# Editing a minibinder against an SH3b domain-containing protein

The target was an SH3b domain-containing protein from Bacillota.

Target sequence: MSWNLTQYDAKDSGGEAIRWYRVRKTWADAKSKKGAYKILDNAKKCADQNPGYKVFDVDGKVIYEPKAAEPAVKVPFLVKVSISDLNIRTGPGVNHSRAQFCLPGVYTIVAVSEGAGASMWGKLKSGIGWLSIDFCKRV

Starting binder: QSASERRDAFYARMARRYARYFPPGMSFNQKRERLKQQLRAEGYSPSEIEEILRFLRRKGYFF

This is the structural model for those sequences.
Amino acid sequence: MSWNLTQYDAKDSGGEAIRWYRVRKTWADAKSKKGAYKILDNAKKCADQNPGYKVFDVDGKVIYEPKAAEPAVKVPFLVKVSISDLNIRTGPGVNHSRAQFCLPGVYTIVAVSEGAGASMWGKLKSGIGWLSIDFCKRV
Amino acid sequence: QSASERRDAFYARMARRYARYFPPGMSFNQKRERLKQQLRAEGYSPSEIEEILRFLRRKGYFF
């Protein structure tokens, strides 16, 4: 398949094709566009100011992705704990004190958080504390 | 949705952080025992440690 250049080859000045940086949620969703920039640092600044946005080159390659907006984790949800020594902590992270072990069973998670030592921490409905979701199965 | 991607990224960062503690010539078993010692010091339980080691090995991280 032969790819023909389109408006991306429009010359501005200086004799080289303009390489626009586009700020969108996804390349396919042009309606989400926040701007097109000639200078990469300006595109990065725009993406940083708009959660969920990335900087794309003219070919749709991601050039810059700010600290990604995590998809919202919908609570509540159930987890199955199968080990007998899963730590329950007073907060979301291994830097928080251990409260007790979580016994095997099925538990309701009512909040989630980032925190040291796990990819995601979950708060137990009981209010006892937080556990690492990495060591549970969603049910 | 990217729970799996978050988990993979977390363990990749862990693997890079701990790789610095393995002098050249350490066997897989030596790296495994060294990592277990470090994870105990960080407050993980025995079963939590075994789950972490299983993930690291499955992803091909050798220390």

Every structure and binding outcome described here was predicted by computer rather than measured.

1. The edit R7→Q made no appreciable difference to the prediction. In the binder's first helix, R7 only grazed the target's S119 and D134, and glutamine did the same, suggesting that the positive charge contributed little. The starting binder remained the parent, the best design so far and the basis for the next mutant.

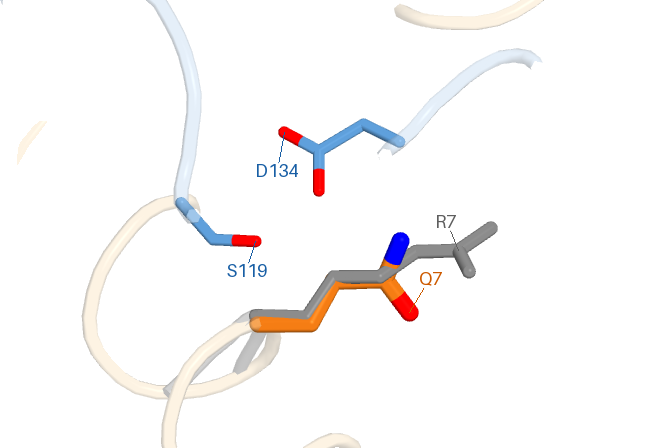
R7→Q near target S119 and D134, with the old side chain in gray, the new one in orange and target residues in blue. Only one of the repeated predictions is pictured each time, with dashes for its possible hydrogen bonds; the discussion ignores those that don't recur across predictions.

2. Q1→I + E42→R was strongly disfavored by the calculation. The binder's N-terminal Q1 had brushed target P71, while E42, in the second helix, had lightly touched target R89 and V94. The mutant could not be placed reliably on the target. An arginine near target R89 might cause charge repulsion, but neither edit was tested alone.

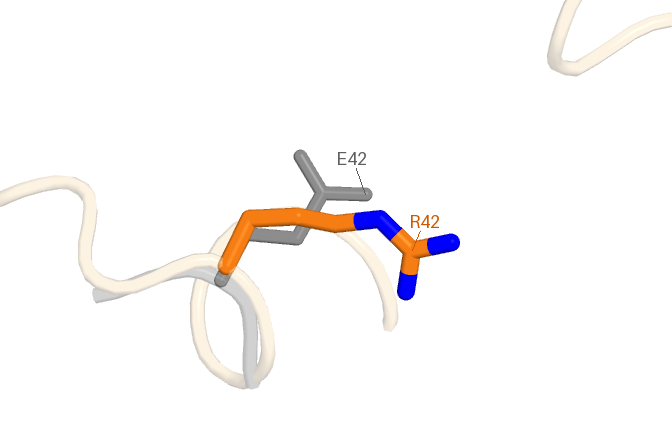
E42→R overlaid on the parent's pose, with no target residue close enough to draw.

3. F10→R + S45→T came out far behind in the prediction. In the first helix, F10 had rested against target G117, A118 and S119. S45, in the loop before the third helix, had hydrogen-bonded to both the backbone and side chain of target D85. No dependable binding arrangement emerged. Trading a flat ring for a flexible, charged chain could be responsible, as could crowding from threonine's extra methyl group.

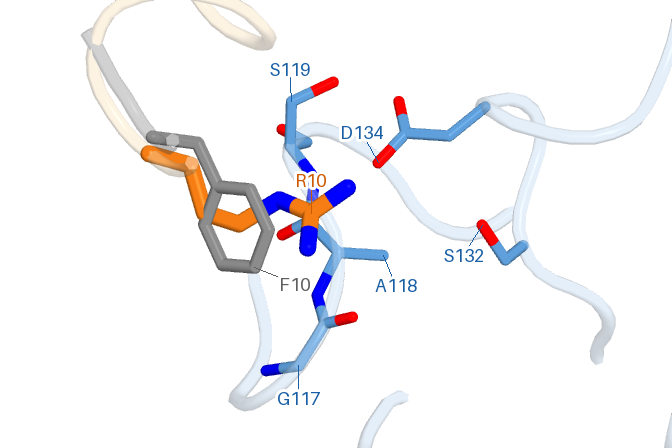
F10→R overlaid on the parent's pose beside target G117, A118, S119, S132 and D134.

4. The predicted effect of Q1→M + R7→N was strongly negative. Methionine packed against target E70, replacing the glancing contact with P71, while asparagine stayed just within reach of target D134 and no longer touched S119. The binder's F10 also gained contact with that aspartate. These small shifts do not explain so large a drop.

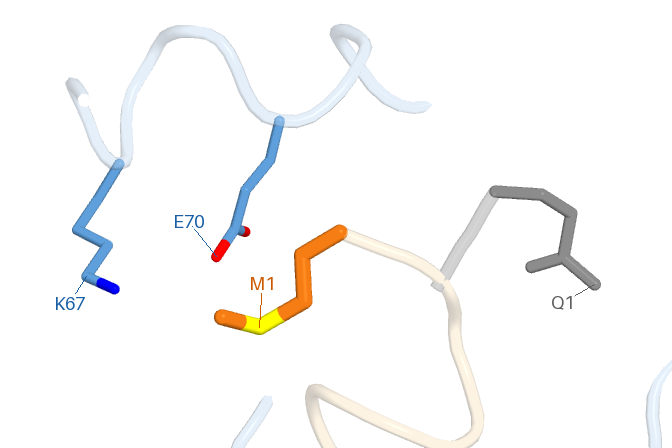
Q1→M near target K67 and E70, with the parent overlaid on the mutant's pose.

5. F62→L was favored by the calculation and became the new parent. Neither side chain made lasting contact with the target from this position in the binder's C-terminal tail. Elsewhere, however, binder Y11 gained a hydrogen bond and packing with target D134. The smaller leucine may have acted indirectly, letting the first helix settle so that the tyrosine could reach the aspartate.

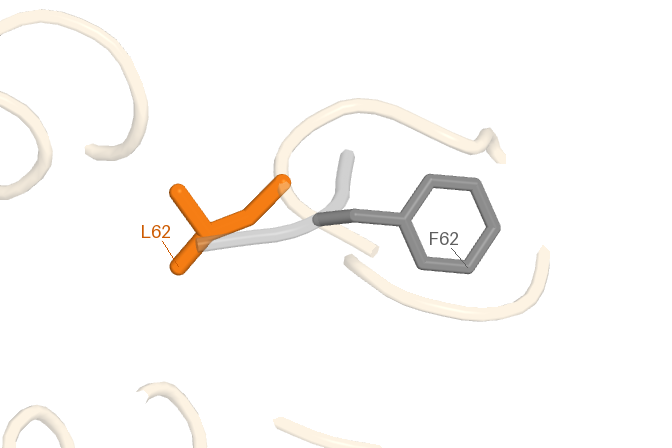
F62→L, with no target residue near enough to be shown.

6. R6→P was predicted to be severely damaging. The parent's R6 lay against target M120, whereas the mutant had no trustworthy placement. Proline lacks both arginine's reach and the backbone NH used in helical hydrogen bonds, so it may have removed a contact and distorted the first helix at once.

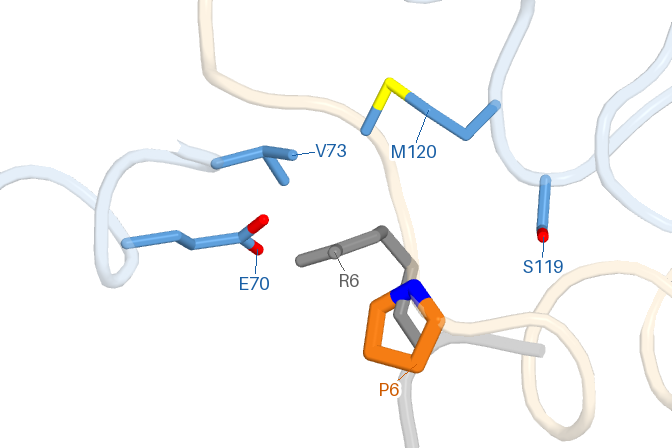
R6→P superimposed on the parent's pose near target E70, V73, S119 and M120.

7. With F10→W, the binder ranked far lower than the parent. Tryptophan still covered target G117, A118 and S119, and even added a hydrogen bond to the A118 backbone. However, binder Y11 lost its hydrogen bond to target D134. The larger ring may have disturbed its neighbor, a cost that the new bond apparently could not repay.

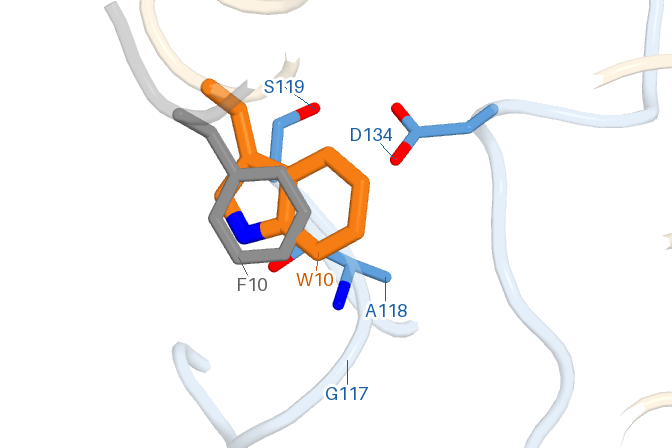
F10→W beside target G117, A118, S119 and D134.

8. S45→A came out behind in the prediction. Alanine still packed against target D85, but the hydrogen bonds to that residue's backbone and side chain were gone. Because the edit removed only a hydroxyl group, those bonds were probably what made serine useful in this loop.

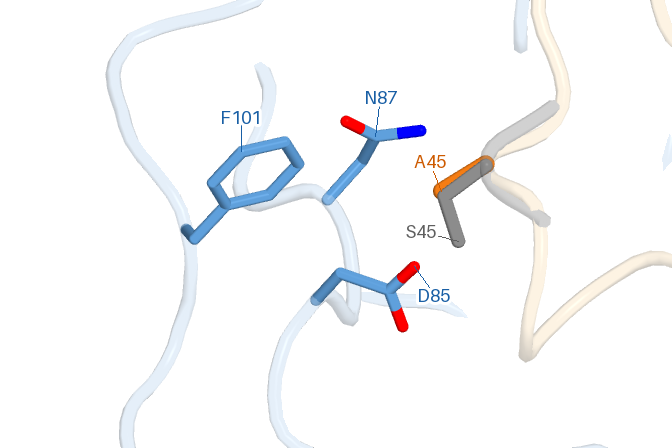
S45→A with target D85, N87 and F101.

9. The calculation heavily disfavored F10→Q. Phenylalanine's packing on target G117, A118 and S119 gave way to a complex too uncertain to interpret. Such small residues leave their backbone accessible to a flat ring, and a flexible, polar glutamine probably covered that surface poorly.

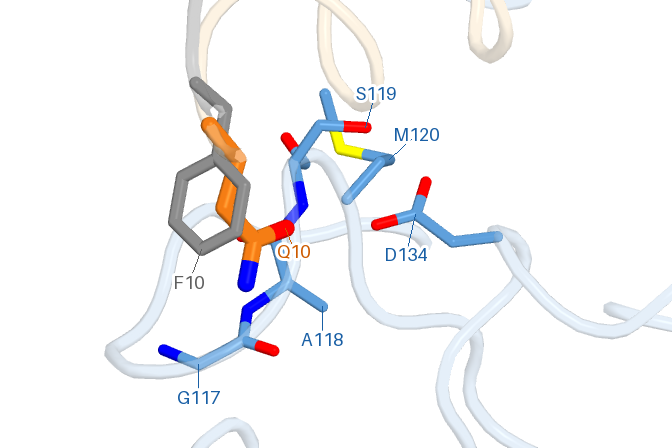
F10→Q set on the parent's pose near target G117, A118, S119, M120 and D134.

10. E48→Y had a large negative predicted effect. From the third helix, E48 had packed against target L86, N87 and F135 while hydrogen-bonding to both the backbone and side chain of N87. With tyrosine, the binder's position was unresolved. A bulky, rigid ring seems unlikely to reproduce the fit of a slender chain tipped with two hydrogen-bond acceptors.

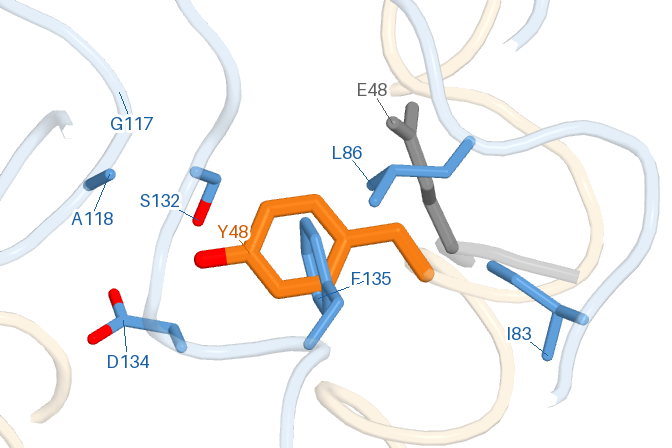
E48→Y overlaid on the parent's pose, with target residues including I83, L86 and F135.

11. S47→N + E48→I ranked much lower, and the binder adopted a different pose. At the start of the third helix, S47 had packed on target I83 and hydrogen-bonded to D85 through both backbone and side chain; asparagine made no lasting contact. Isoleucine lay against target G117 and A118, with glutamate's bonds to target N87 gone. Losing these polar attachments may have let the binder shift, though the two edits' shares cannot be separated.

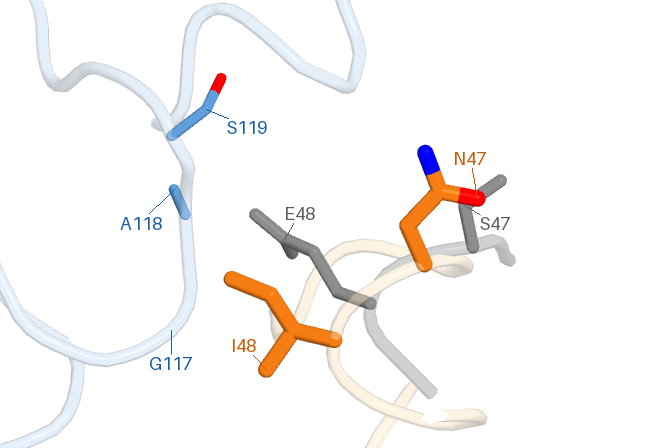
S47→N + E48→I near target G117, A118 and S119, with the parent overlaid on the mutant's pose.

12. F10→Q + S47→N fell far behind the parent in the prediction. The edits replaced the ring lying on target G117, A118 and S119 and the serine contacting target I83 and D85, and no credible pose resulted. F10→Q had been very damaging alone, so this mutant said little about asparagine at binder position 47.

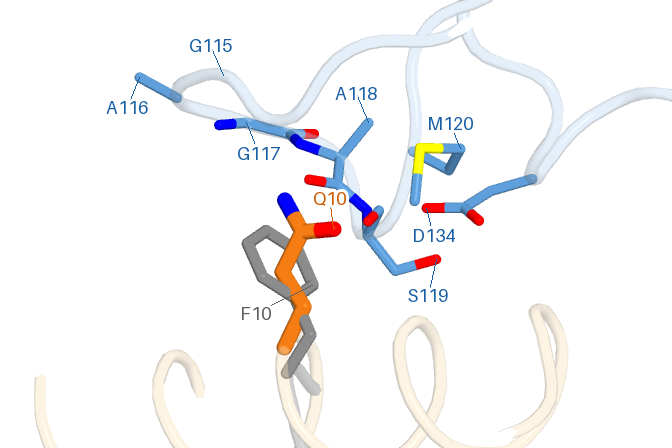
F10→Q placed on the parent's pose beside target G115 through M120 and D134.

13. For Y44→V + I52→K, the predicted effect was sharply negative. The binder's loop residue Y44 had packed against target V94, G117 and F135 and hydrogen-bonded to the G117 backbone. I52, in the third helix, had also leaned on target F135. The mutant's placement was uncertain. Shrinking one side chain and charging the other could each have spoiled the nonpolar packing around that phenylalanine.

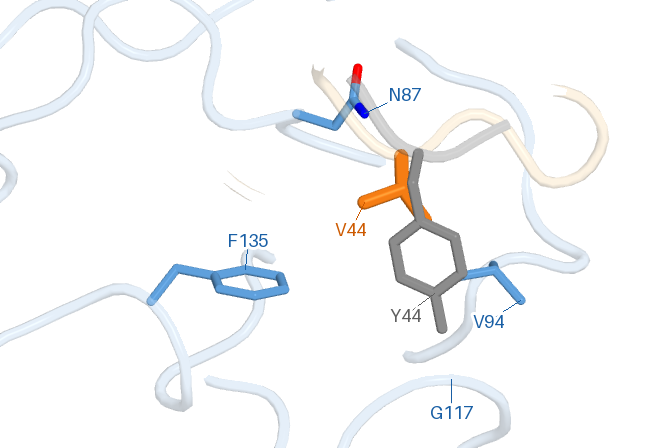
Y44→V overlaid on the parent's pose among target N87, V94, G117 and F135.

14. E48→S was predicted to be highly damaging. No reliable complex formed in the model. Serine can make hydrogen bonds, but it is probably too short to reach target N87 or to pack across L86 and F135 as glutamate had. Together with the tyrosine mutant, this suggested that length and shape mattered here as well as polarity.

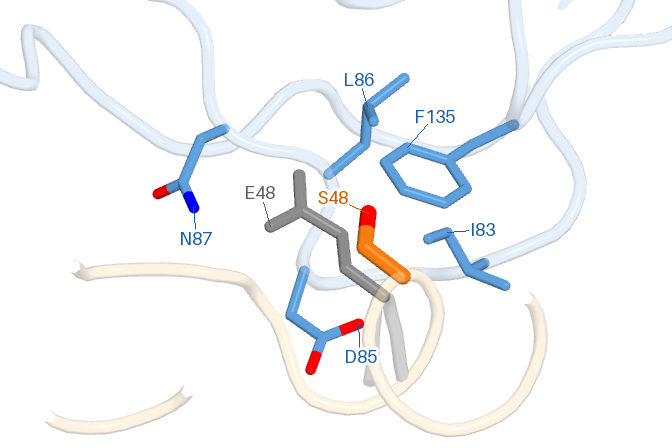
E48→S superimposed on the parent's pose near target I83, D85, L86, N87 and F135.

15. Y44→I was strongly disfavored by the calculation. The binder had no well-defined position on the target, even with its I52 intact. Isoleucine is hydrophobic, but it lacks the ring that spanned target V94, G117 and F135 and the hydroxyl that could bond to the G117 backbone. Nonpolar character alone was apparently insufficient.

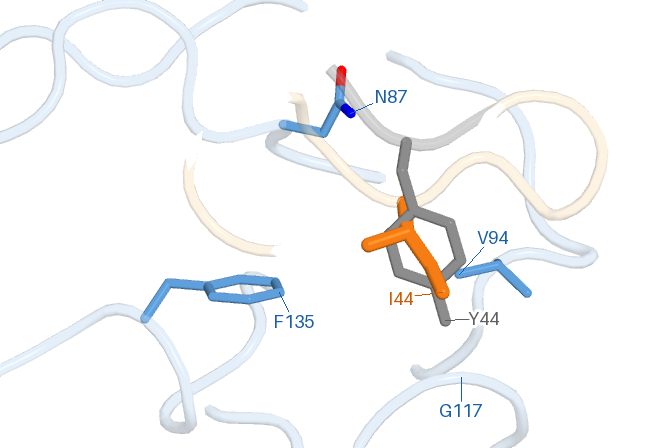
Y44→I set on the parent's pose with target N87, V94, G117 and F135.

16. E42→A + S47→G came out ahead in the prediction, and both edits joined F62→L in the parent. Alanine kept a faint contact with target V94 but no longer reached R89. Glycine preserved the backbone hydrogen bond to target D85 while giving up serine's side-chain bond and its packing on target I83, which binder E51 now contacted. Removing the serine side chain may have let the third helix sit more snugly, but neither edit can be credited individually.

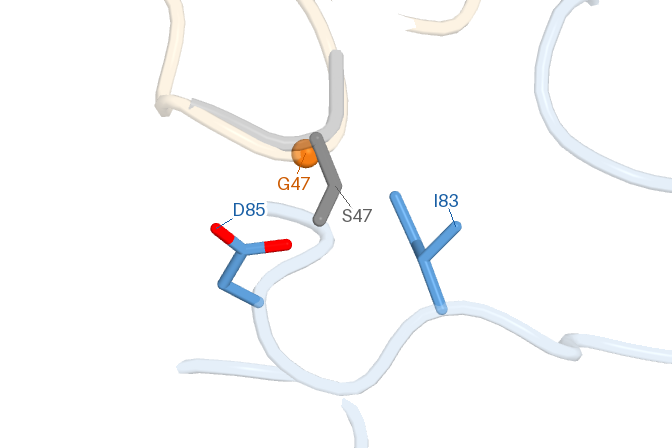
S47→G next to target I83 and D85.

17. R6→Y + S45→Y ranked far lower than the new parent. In that parent, R6 packed on target E114, S119 and M120, forming a salt bridge with E114 and a hydrogen bond to the S119 backbone, while binder S45 held target D85. The mutant yielded no convincing pose. Tyrosine cannot supply arginine's charge and may be too large for serine's place, so either edit could have done the harm.

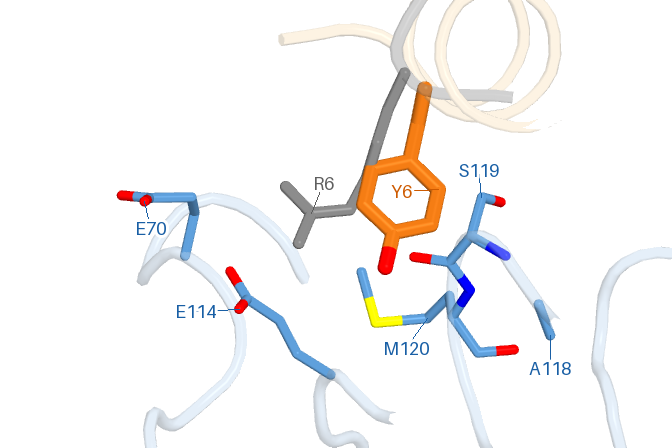
R6→Y overlaid on the parent's pose near target E70, E114, A118, S119 and M120.

18. The predicted effect of A3→L was negative. Early in the first helix, alanine had made no persistent contact, whereas leucine reached target V73 and M120. Pairing these nonpolar side chains looks reasonable, and the contacts do not account for the decline.

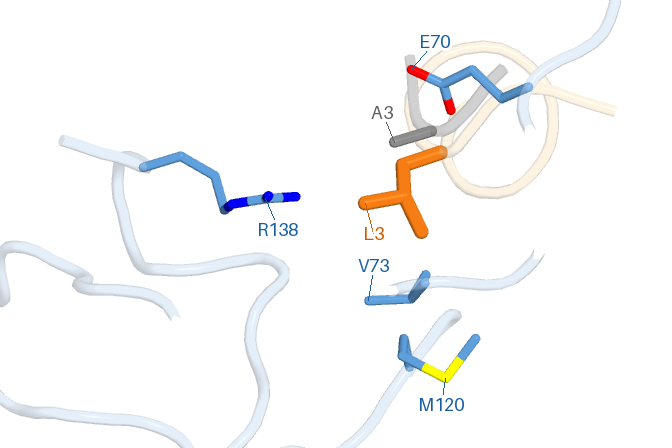
A3→L with target E70, V73, M120 and R138.

19. A3→L + Y61→L was predicted to be tolerated, ranking about level with the parent, which was kept. L3 again packed on target V73 and M120, while binder R6 lost its packing on target S119. Position 61, in the binder's tail, had no stable target contact before or after. Since A3→L alone had ranked lower, Y61→L appeared to offset its cost, for reasons the contacts do not reveal.

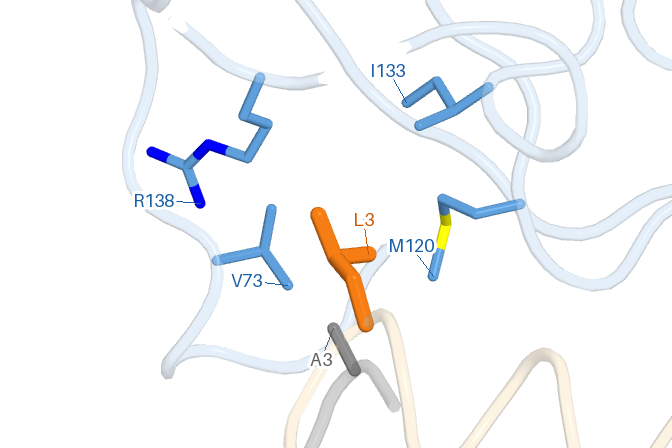
A3→L beside target V73, M120, I133 and R138.

The best design overall carried E42→A + S47→G + F62→L and ranked higher than the starting binder, with a confidently predicted interface.

Final binder: QSASERRDAFYARMARRYARYFPPGMSFNQKRERLKQQLRAAGYSPGEIEEILRFLRRKGYLF

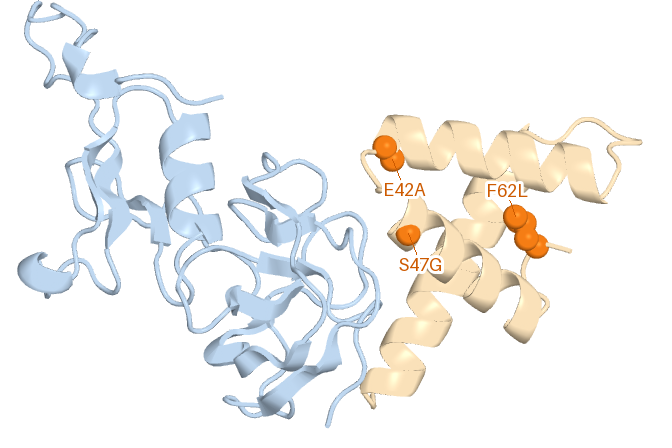
The whole final complex, with the target in pale blue, the binder in pale orange and side chains that differ from the start as orange spheres.

Against this target, the predictions favored keeping the binder's central loop and the start of its third helix closely matched to the surface. They preferred tyrosine at 44, with a ring to pack on target V94, G117 and F135 and a hydroxyl for the G117 backbone. They also preferred a small hydrogen-bonding serine at 45 for target D85, and glutamate at 48 to reach target N87. Binder G47 bonded to target D85 without needing a side chain, and binder G43 used its backbone to engage target R89 and R98. The binder's E51 and I52 completed the packing around target F135.

In the first helix, the favored design placed phenylalanine at 10 against target G117 through S119, tyrosine at 11 against target D134, and arginine at 6 against target E114, S119 and M120. The calculations argued against proline at 6, a larger ring or a polar chain at 10, a branched aliphatic residue at 44, loss of the hydroxyl at 45, and a short or aromatic residue at 48. Extra contacts did not guarantee better predicted binding: both gains came with smaller side chains that left the main contacts intact.